# Reading a nanobody interface with a GIY-YIG domain protein, one substitution at a time

The target, a GIY-YIG domain-containing protein from Actinomycetes (possibly a single domain of it): MRLARWVIRAVIPVGLIGTYILHRGSSPVYVGRSDTDLRRRLLEHSARARGEYFSYDVHYTSEQAFEVECSLFHALRPALTNVLHPDRPNHLTSPCPFCLDTLGDVLGNRLRTPNL

The starting binder, a nanobody of 126 residues: QVQLVESGGGLVQAGGSLRLSCAVSGRTSSRDSYGWFRQAPGKEREFVATISERFGLDLYADSVKGRFTISRDTAKNMVFLQMNSLKIEDTALYYCAVSSLPLGPGSRSTRAVNYWGQGTQVTVSS

Computed backbone of the complex, before any changes:
């Protein structure tokens, strides 16, 4: 769908938990989540022209949305402009299920040498 | 329970074409992600292509972009990989994959897969 105010207002009710992908042309460029209002989040991206098109999904809980956001981030990582890994919801202590035991995690751990 | 059965592999000359098929049993859903991965001898399993209507994704590995096409027949619950302009480096065991999560070229994409097929061998000769 086009990342335009009138499209977002026509398609997405207020107050939904959701995940989204922003695209330029046919390429995904950014992924994200809203734990409170997917419509407001997409309107902010539209106002700042952070993509040309979007796709989205709606979730019942922030935990479900976090898992999907994490999965999107790791699956699409080479093409994405995201600098930071998805933030977990405030009330959730479980980490991203996809960060364990990879080359990126090993290199990241070495670069983040523990404070000795 | 989901089962995946690949077919259409074989021996082909470089520059040739093959069409891989994957029969998916035990479920039908436009919400699932479908993909192809491959594993060459001595290498890790790598992403080839994915199609997902739920996530709005049609993605290809850079090494196959423009040569391979993934498609679905939702009525028959089939996934296809049309492989054109085949190269020797395309030689691998090709796996069909299904997941409730998105698939893609990221290094952790195999961890998102719920079900794998047994694989079908593609061998490209000079």
């Amino acid at each position: 769908m086009r990342l335009a105010r009138w499209v977002i207002r026509a398609v997405i009710p207020v107050g939904l938990i959701g995940t989204y992908i922003l695209h330029r042309g046919s390429s995904p460029v950014y992924v994200g989540r809203s734990d409170t209002d997917l419509r407001r989040r997409l309107l902010e991206h539209s106002a700042r022209a952070r993509g040309e098109y979007f796709s989205y999904d709606v979730h019942y809980t922030s935990e479900q949305a976090f898992e999907v956001e994490c999965s999107l981030f790791h699956a699409l990582r080479p093409a994405l402009t995201n600098v930071l890994h998805p933030d977990r919801p405030n009330h959730l202590t479980s980490p991203c299920p996809f960060c364990l035991d990879t080359l990126g995690d090993v290199l990241g751990n070495r670069l983040r040498t523990p404070n000795l | 329970q989901v089962q995946l059965v690949e077919s259409g592999g074989g021996l082909v000359q470089a520059g040739g074409s093959l069409r891989l098929s994957c029969a998916v049993s035990g479920r039908t859903s436009s919400r699932d992600s479908y993909g192809w991965f491959r594993q060459a001898p001595g290498k890790e399993r790598e992403f080839v292509a994915t199609i997902s209507e739920r996530f709005g994704l049609d993605l290809y590995a850079d090494s196959v972009k423009g040569r391979f096409t993934i498609s679905r027949d939702t009525a028959k619950n089939m996934v296809f990989l049309q492989m054109n302009s085949l190269k020797i480096e395309d030689t691998a065991l090709y796996y069909c994959a299904v997941s409730s999560l998105p698939l893609g070229p990221g290094s952790r994409s195999t961890r998102a897969v719920n079900y794998w097929g047994q694989g079908t061998q593609v061998t490209v000769s000079s």

Residues are numbered sequentially along each chain, not by an antibody scheme. All structures and binding effects described here were computed rather than measured.

The site comprised a target helix bearing V68, S71, L72, A75 and L76, neighboring strands bearing I21, P28, S55 and D57, and a loop region around F98. In the starting model, the binder's CDR2 lay across the strands and helix, while CDR3 met the helix and loop.

## 1. N114D

The binder's N114, in CDR3, had no persistent contact with the target. The predicted effect of N114D on target engagement was negligible, and the starting design remained the running best. The aspartate only grazed target R112, probably too loosely for their opposite charges to matter.

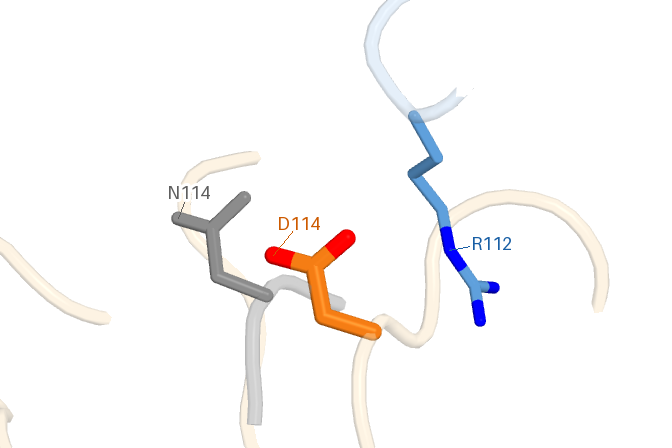
N114D near target R112, with the old side chain in gray, the new one in orange and the target in blue. Only one of the repeated predictions is pictured each time, with dashes for its possible hydrogen bonds; the text goes by what most predictions agree on, which may be fewer bonds.

## 2. L59A

In CDR2, L59 rested against target P28. The model suggested that L59A lowered affinity, so leucine stayed. The mutant could not be placed reliably on the target. Alanine may be too short to supply the nonpolar contact that leucine offered.

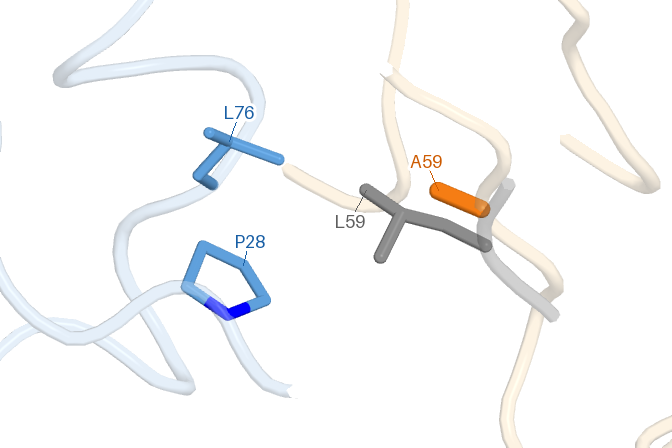
L59A with target P28 and L76.

## 3. G106W

G106, in CDR3, formed a backbone-to-backbone hydrogen bond with target A75. According to the prediction, G106W made the binder no better or worse at holding the target, and it was not kept.

Tryptophan covered target S71, H74, A75 and F98, but the hydrogen bond disappeared. Binder L57 and L59 also shifted their packing, as did L101. The gains and losses may have cancelled out.

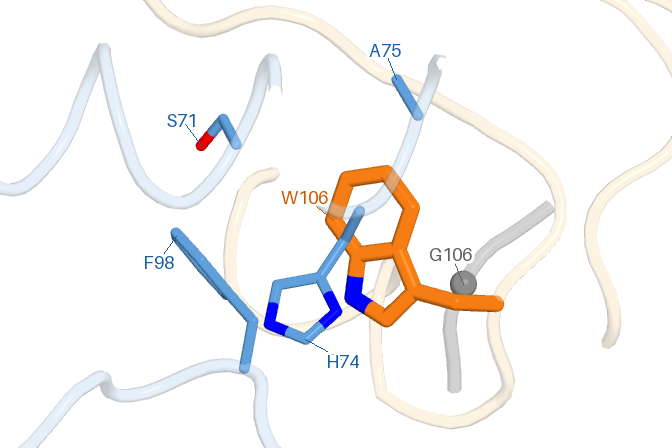
G106W with target S71, H74, A75 and F98, the old binder superimposed on the new pose.

## 4. L57V

The CDR2 residue L57 bridged target I21 and L76. The modelled interface after L57V was less stable, and the running best stood. No dependable pose emerged. Valine is also hydrophobic, but being shorter and branched nearer the backbone, it may not span the gap between strand and helix.

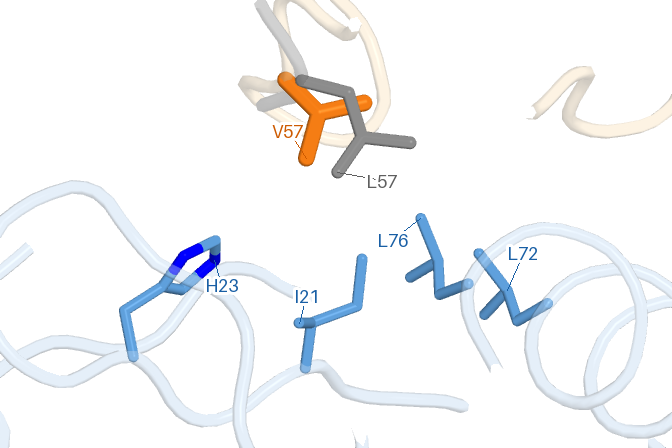
L57V with target I21, H23, L72 and L76.

## 5. G56T

G56, also in CDR2, lay just within reach of target H23 and S55. With G56T, predicted engagement was comparable to that of the running best, so glycine stayed. Threonine merely brushed target S55, and binder L101 gained contact with target V68. The added side chain seemed tolerated but had little to grip.

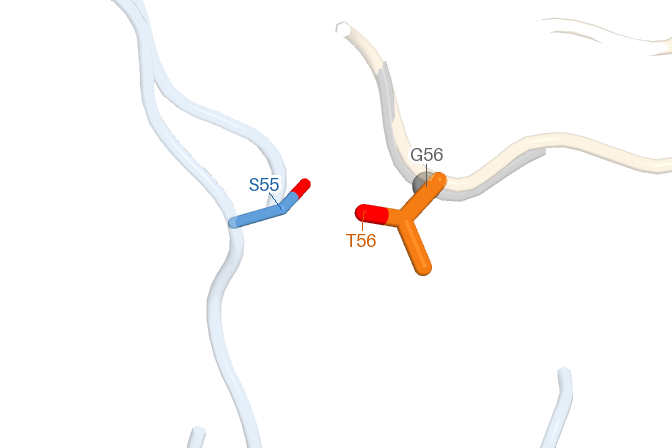
G56T beside target S55.

## 6. F55L

The binder's F55, in CDR2, packed against target V68 and L72 and made a backbone hydrogen bond with target S55. The model suggested that F55L raised affinity, and this mutant became the running best.

Leucine itself made only glancing contact with target S55, Y56 and L72. Elsewhere, binder R31 gained a hydrogen bond to the backbone of target V58, and binder L101 and P102 settled against target V68. The benefit may have come from this reseating of the binder.

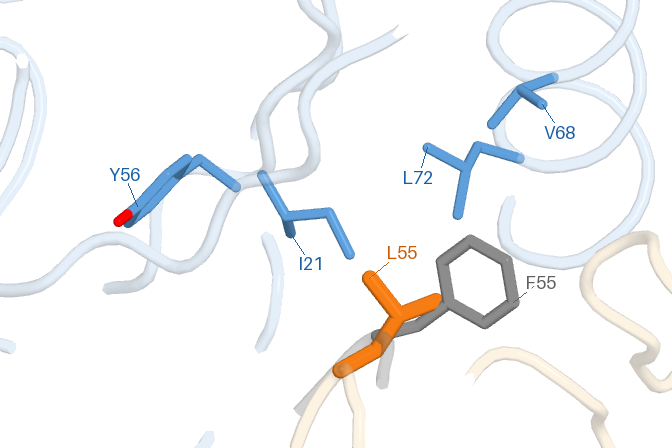
F55L with target I21, Y56, V68 and L72.

## 7. P102F

P102, in CDR3, sat on target V68, S71 and L72, with a backbone hydrogen bond to S71. P102F was predicted to make the binder better at holding the target, and it joined F55L in the running best.

Phenylalanine kept the hydrogen bond and the packing on target S71 and L72, trading V68 for A75 and L76. Binder L59 and P105 also met target A75. The larger ring probably covered this mostly nonpolar face of the helix more fully.

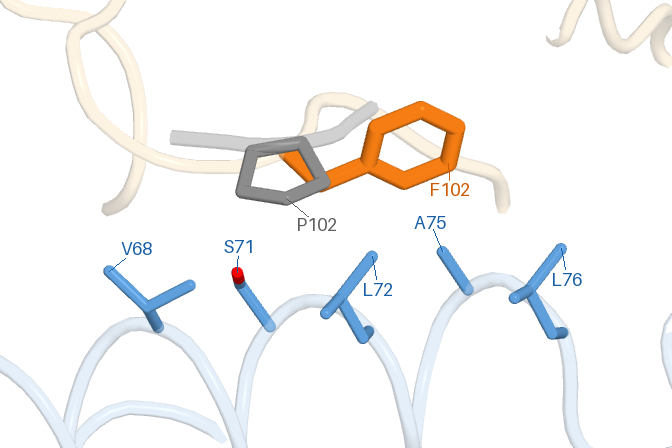
P102F with target V68, S71, L72, A75 and L76.

## 8. G106R

In the running best, CDR3 residue G106 no longer had a regular partner on the target. The computed interface after G106R was less stable, and the substitution was dropped.

Arginine packed against target H74 without forming a salt bridge. Neither large side chain tried here had helped, and arginine may have paid an extra price for bringing an unpaired charge to the helix.

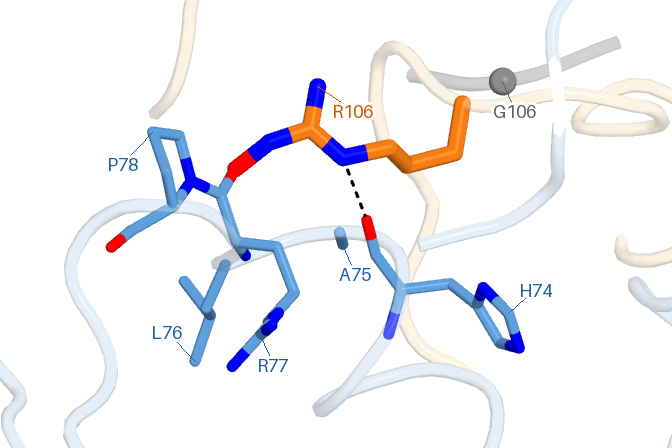
G106R with target H74, A75, L76, R77 and P78.

## 9. S109Y

S109, further along CDR3, made no lasting contact with the target. The predicted effect of S109Y was improved engagement, and it was carried forward with F55L and P102F.

Tyrosine packed against target S71, H74, A75 and F98 and hydrogen-bonded to the backbone of S71 and A75, although binder P105 and R111 each lost a contact. Its combination of ring and hydroxyl probably suited this junction of helix and loop. Tryptophan at binder position 106 had covered the same residues without a predicted gain, which suggests that hydrogen bonding or the angle of approach also mattered.

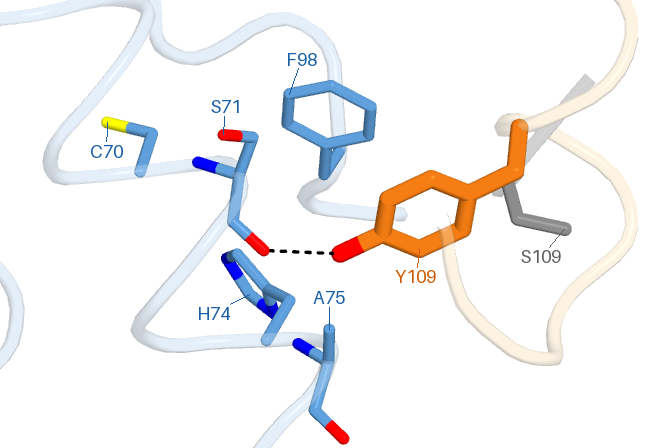
S109Y with target C70, S71, H74, A75 and F98.

## 10. L55F

By now, L55 in CDR2 rested on target I21. L55F restored the starting residue. The model put affinity higher than before, making this mutant the running best.

The ring contacted target I21, S55, Y56, D57, V68 and L72, and the backbone hydrogen bond with S55 returned. Binder R108 gained a salt bridge with target D101, while it and binder R54 lost hydrogen bonds to the target backbone. Leucine had been favored in mutant 6, so the preference apparently depended on context: F102 and Y109 may have seated the binder so that the ring fitted better.

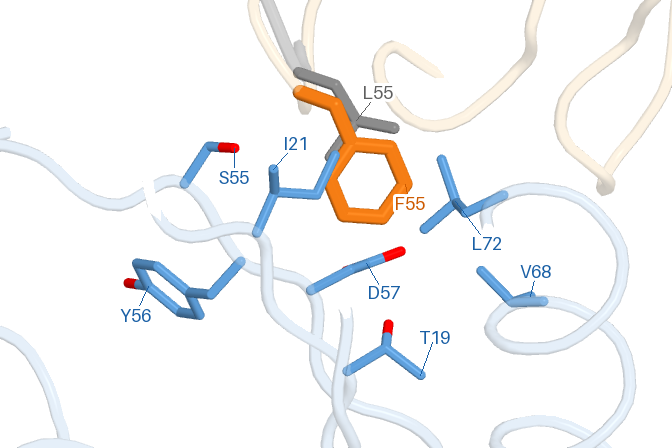
L55F with target T19, I21, S55, Y56, D57, V68 and L72.

## 11. S107G

S107, in CDR3, hydrogen-bonded to target D101. According to the prediction, S107G made the binder far worse at holding the target, so serine was retained.

Glycine made no consistent contact, and binder F55, L57 and F102 each lost some packing. Removing the hydroxyl while adding backbone flexibility may have loosened CDR3 and disturbed the wider interface.

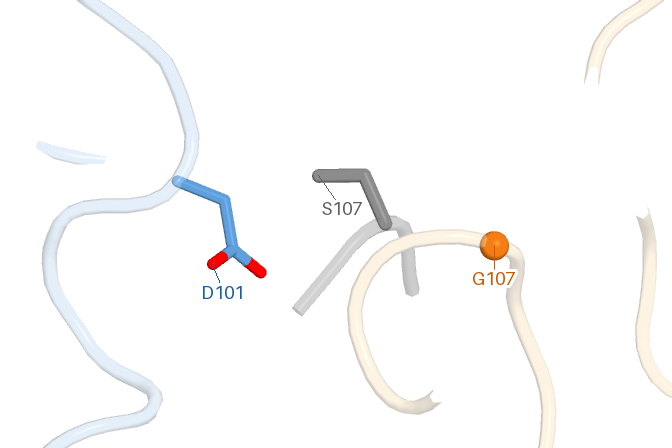
S107G beside target D101.

## 12. F55E

The restored F55 in CDR2 lay between the target's strands and helix, against residues including I21, Y56, V68 and L72. The modelled interface after F55E was much less stable, and phenylalanine stayed.

Glutamate kept the backbone hydrogen bond with target S55 but packed only on I21 and L72. A negative charge was probably costly among nonpolar side chains and close to target D57, a problem that neither leucine nor phenylalanine posed.

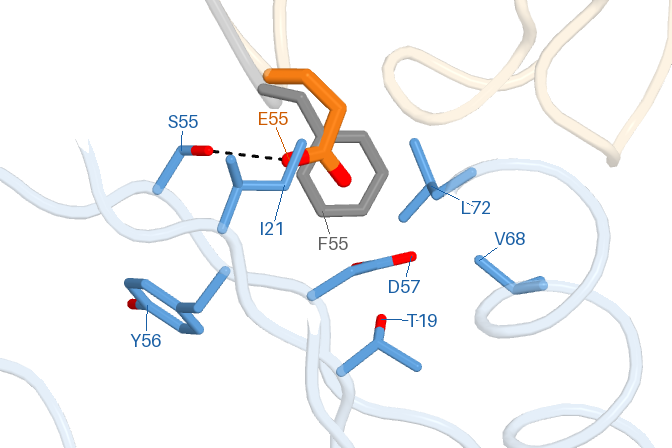
F55E with target T19, I21, S55, Y56, D57, V68 and L72.

## 13. L103Y

L103, in CDR3, only skimmed target A75. With L103Y, predicted engagement fell far below that of the running best, and the substitution was discarded.

Tyrosine touched target A75 just as lightly, and binder R108 lost its salt bridge with target D101. These contacts do not readily explain so large a drop, though an altered loop shape is possible.

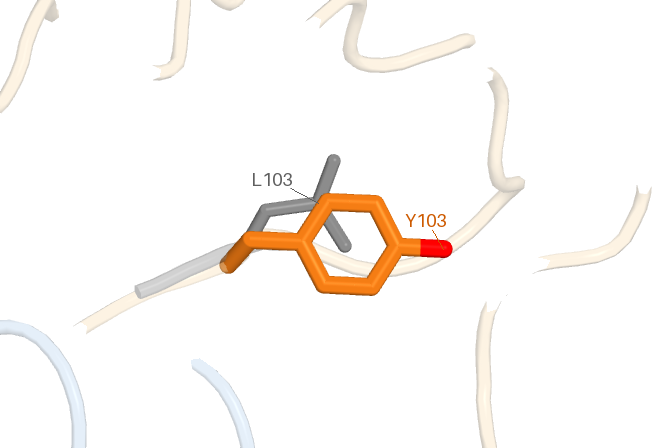
L103Y, with no target residue near enough to be drawn.

## 14. Y109V

Y109, in CDR3, packed on target S71, H74, A75 and F98 and hydrogen-bonded to the helix backbone. The model suggested that Y109V left affinity far lower, so tyrosine was kept.

Valine scarcely reached target F98, the hydrogen bonds vanished, and binder F102 lost contact with target L76. Like serine, valine seemed too short for this position, and its hydrophobicity did not compensate.

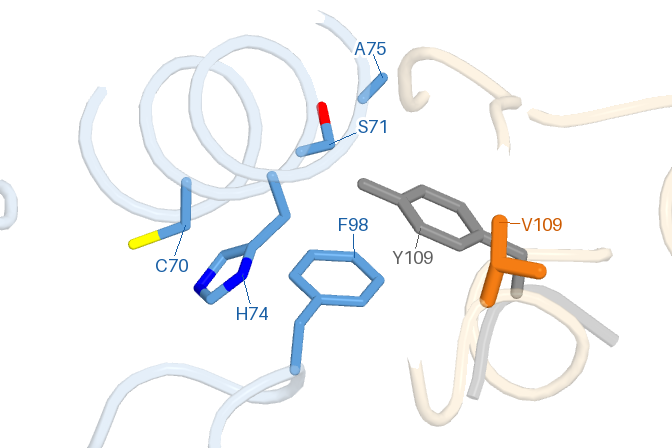
Y109V with target C70, S71, H74, A75 and F98.

## 15. S100T

The binder's S100, in CDR3, had marginal contact with target V68. S100T was predicted to make the binder about equally good at holding the target, and it was not adopted.

Threonine stayed just as peripheral. Binder R108 again lost its salt bridge with target D101, which suggests that this loss alone did not account for the result of L103Y.

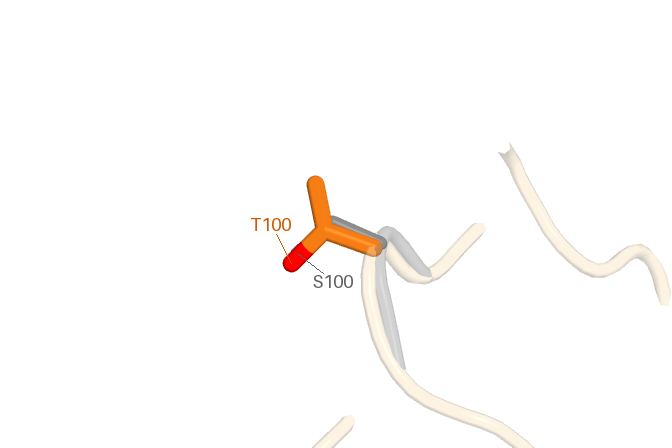
S100T, with no target residue lying close enough to be shown.

## What the target wants from a binder

The best design overall was mutant 10, which differed from the start only by P102F and S109Y and was predicted to bind far better.

Its sequence: QVQLVESGGGLVQAGGSLRLSCAVSGRTSSRDSYGWFRQAPGKEREFVATISERFGLDLYADSVKGRFTISRDTAKNMVFLQMNSLKIEDTALYYCAVSSLFLGPGSRYTRAVNYWGQGTQVTVSS

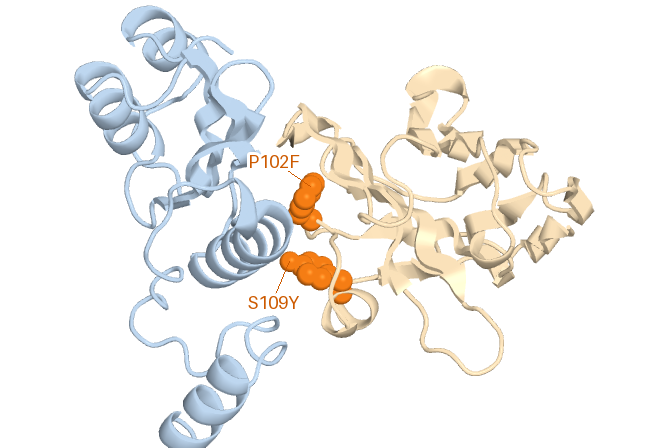
The whole final complex, with the target in pale blue, the binder in pale orange and the side chains that differ from the start as orange spheres.

The predictions favor aromatic side chains along the target helix: phenylalanine at binder position 102, and at 109 a tyrosine that both packs against target F98 and hydrogen-bonds to the helix backbone. With those present, they favor phenylalanine at 55, between helix and strands. They also favor keeping leucines at 57 and 59, and serine at 107 to pair with target D101.

In the final model, binder R31 and R54 formed salt bridges with target D57, binder R108 formed one with target D101, and binder L101 packed on target E67, V68 and F98. None of these binder positions was substituted, so their individual worth remains untested.

The predictions disfavor shortening the binder's side chains at 57, 59, 107 or 109, and placing glutamate at 55, arginine at 106 or tyrosine at 103. Conservative changes at its fringe positions 100 and 114, and threonine at 56, made little predicted difference.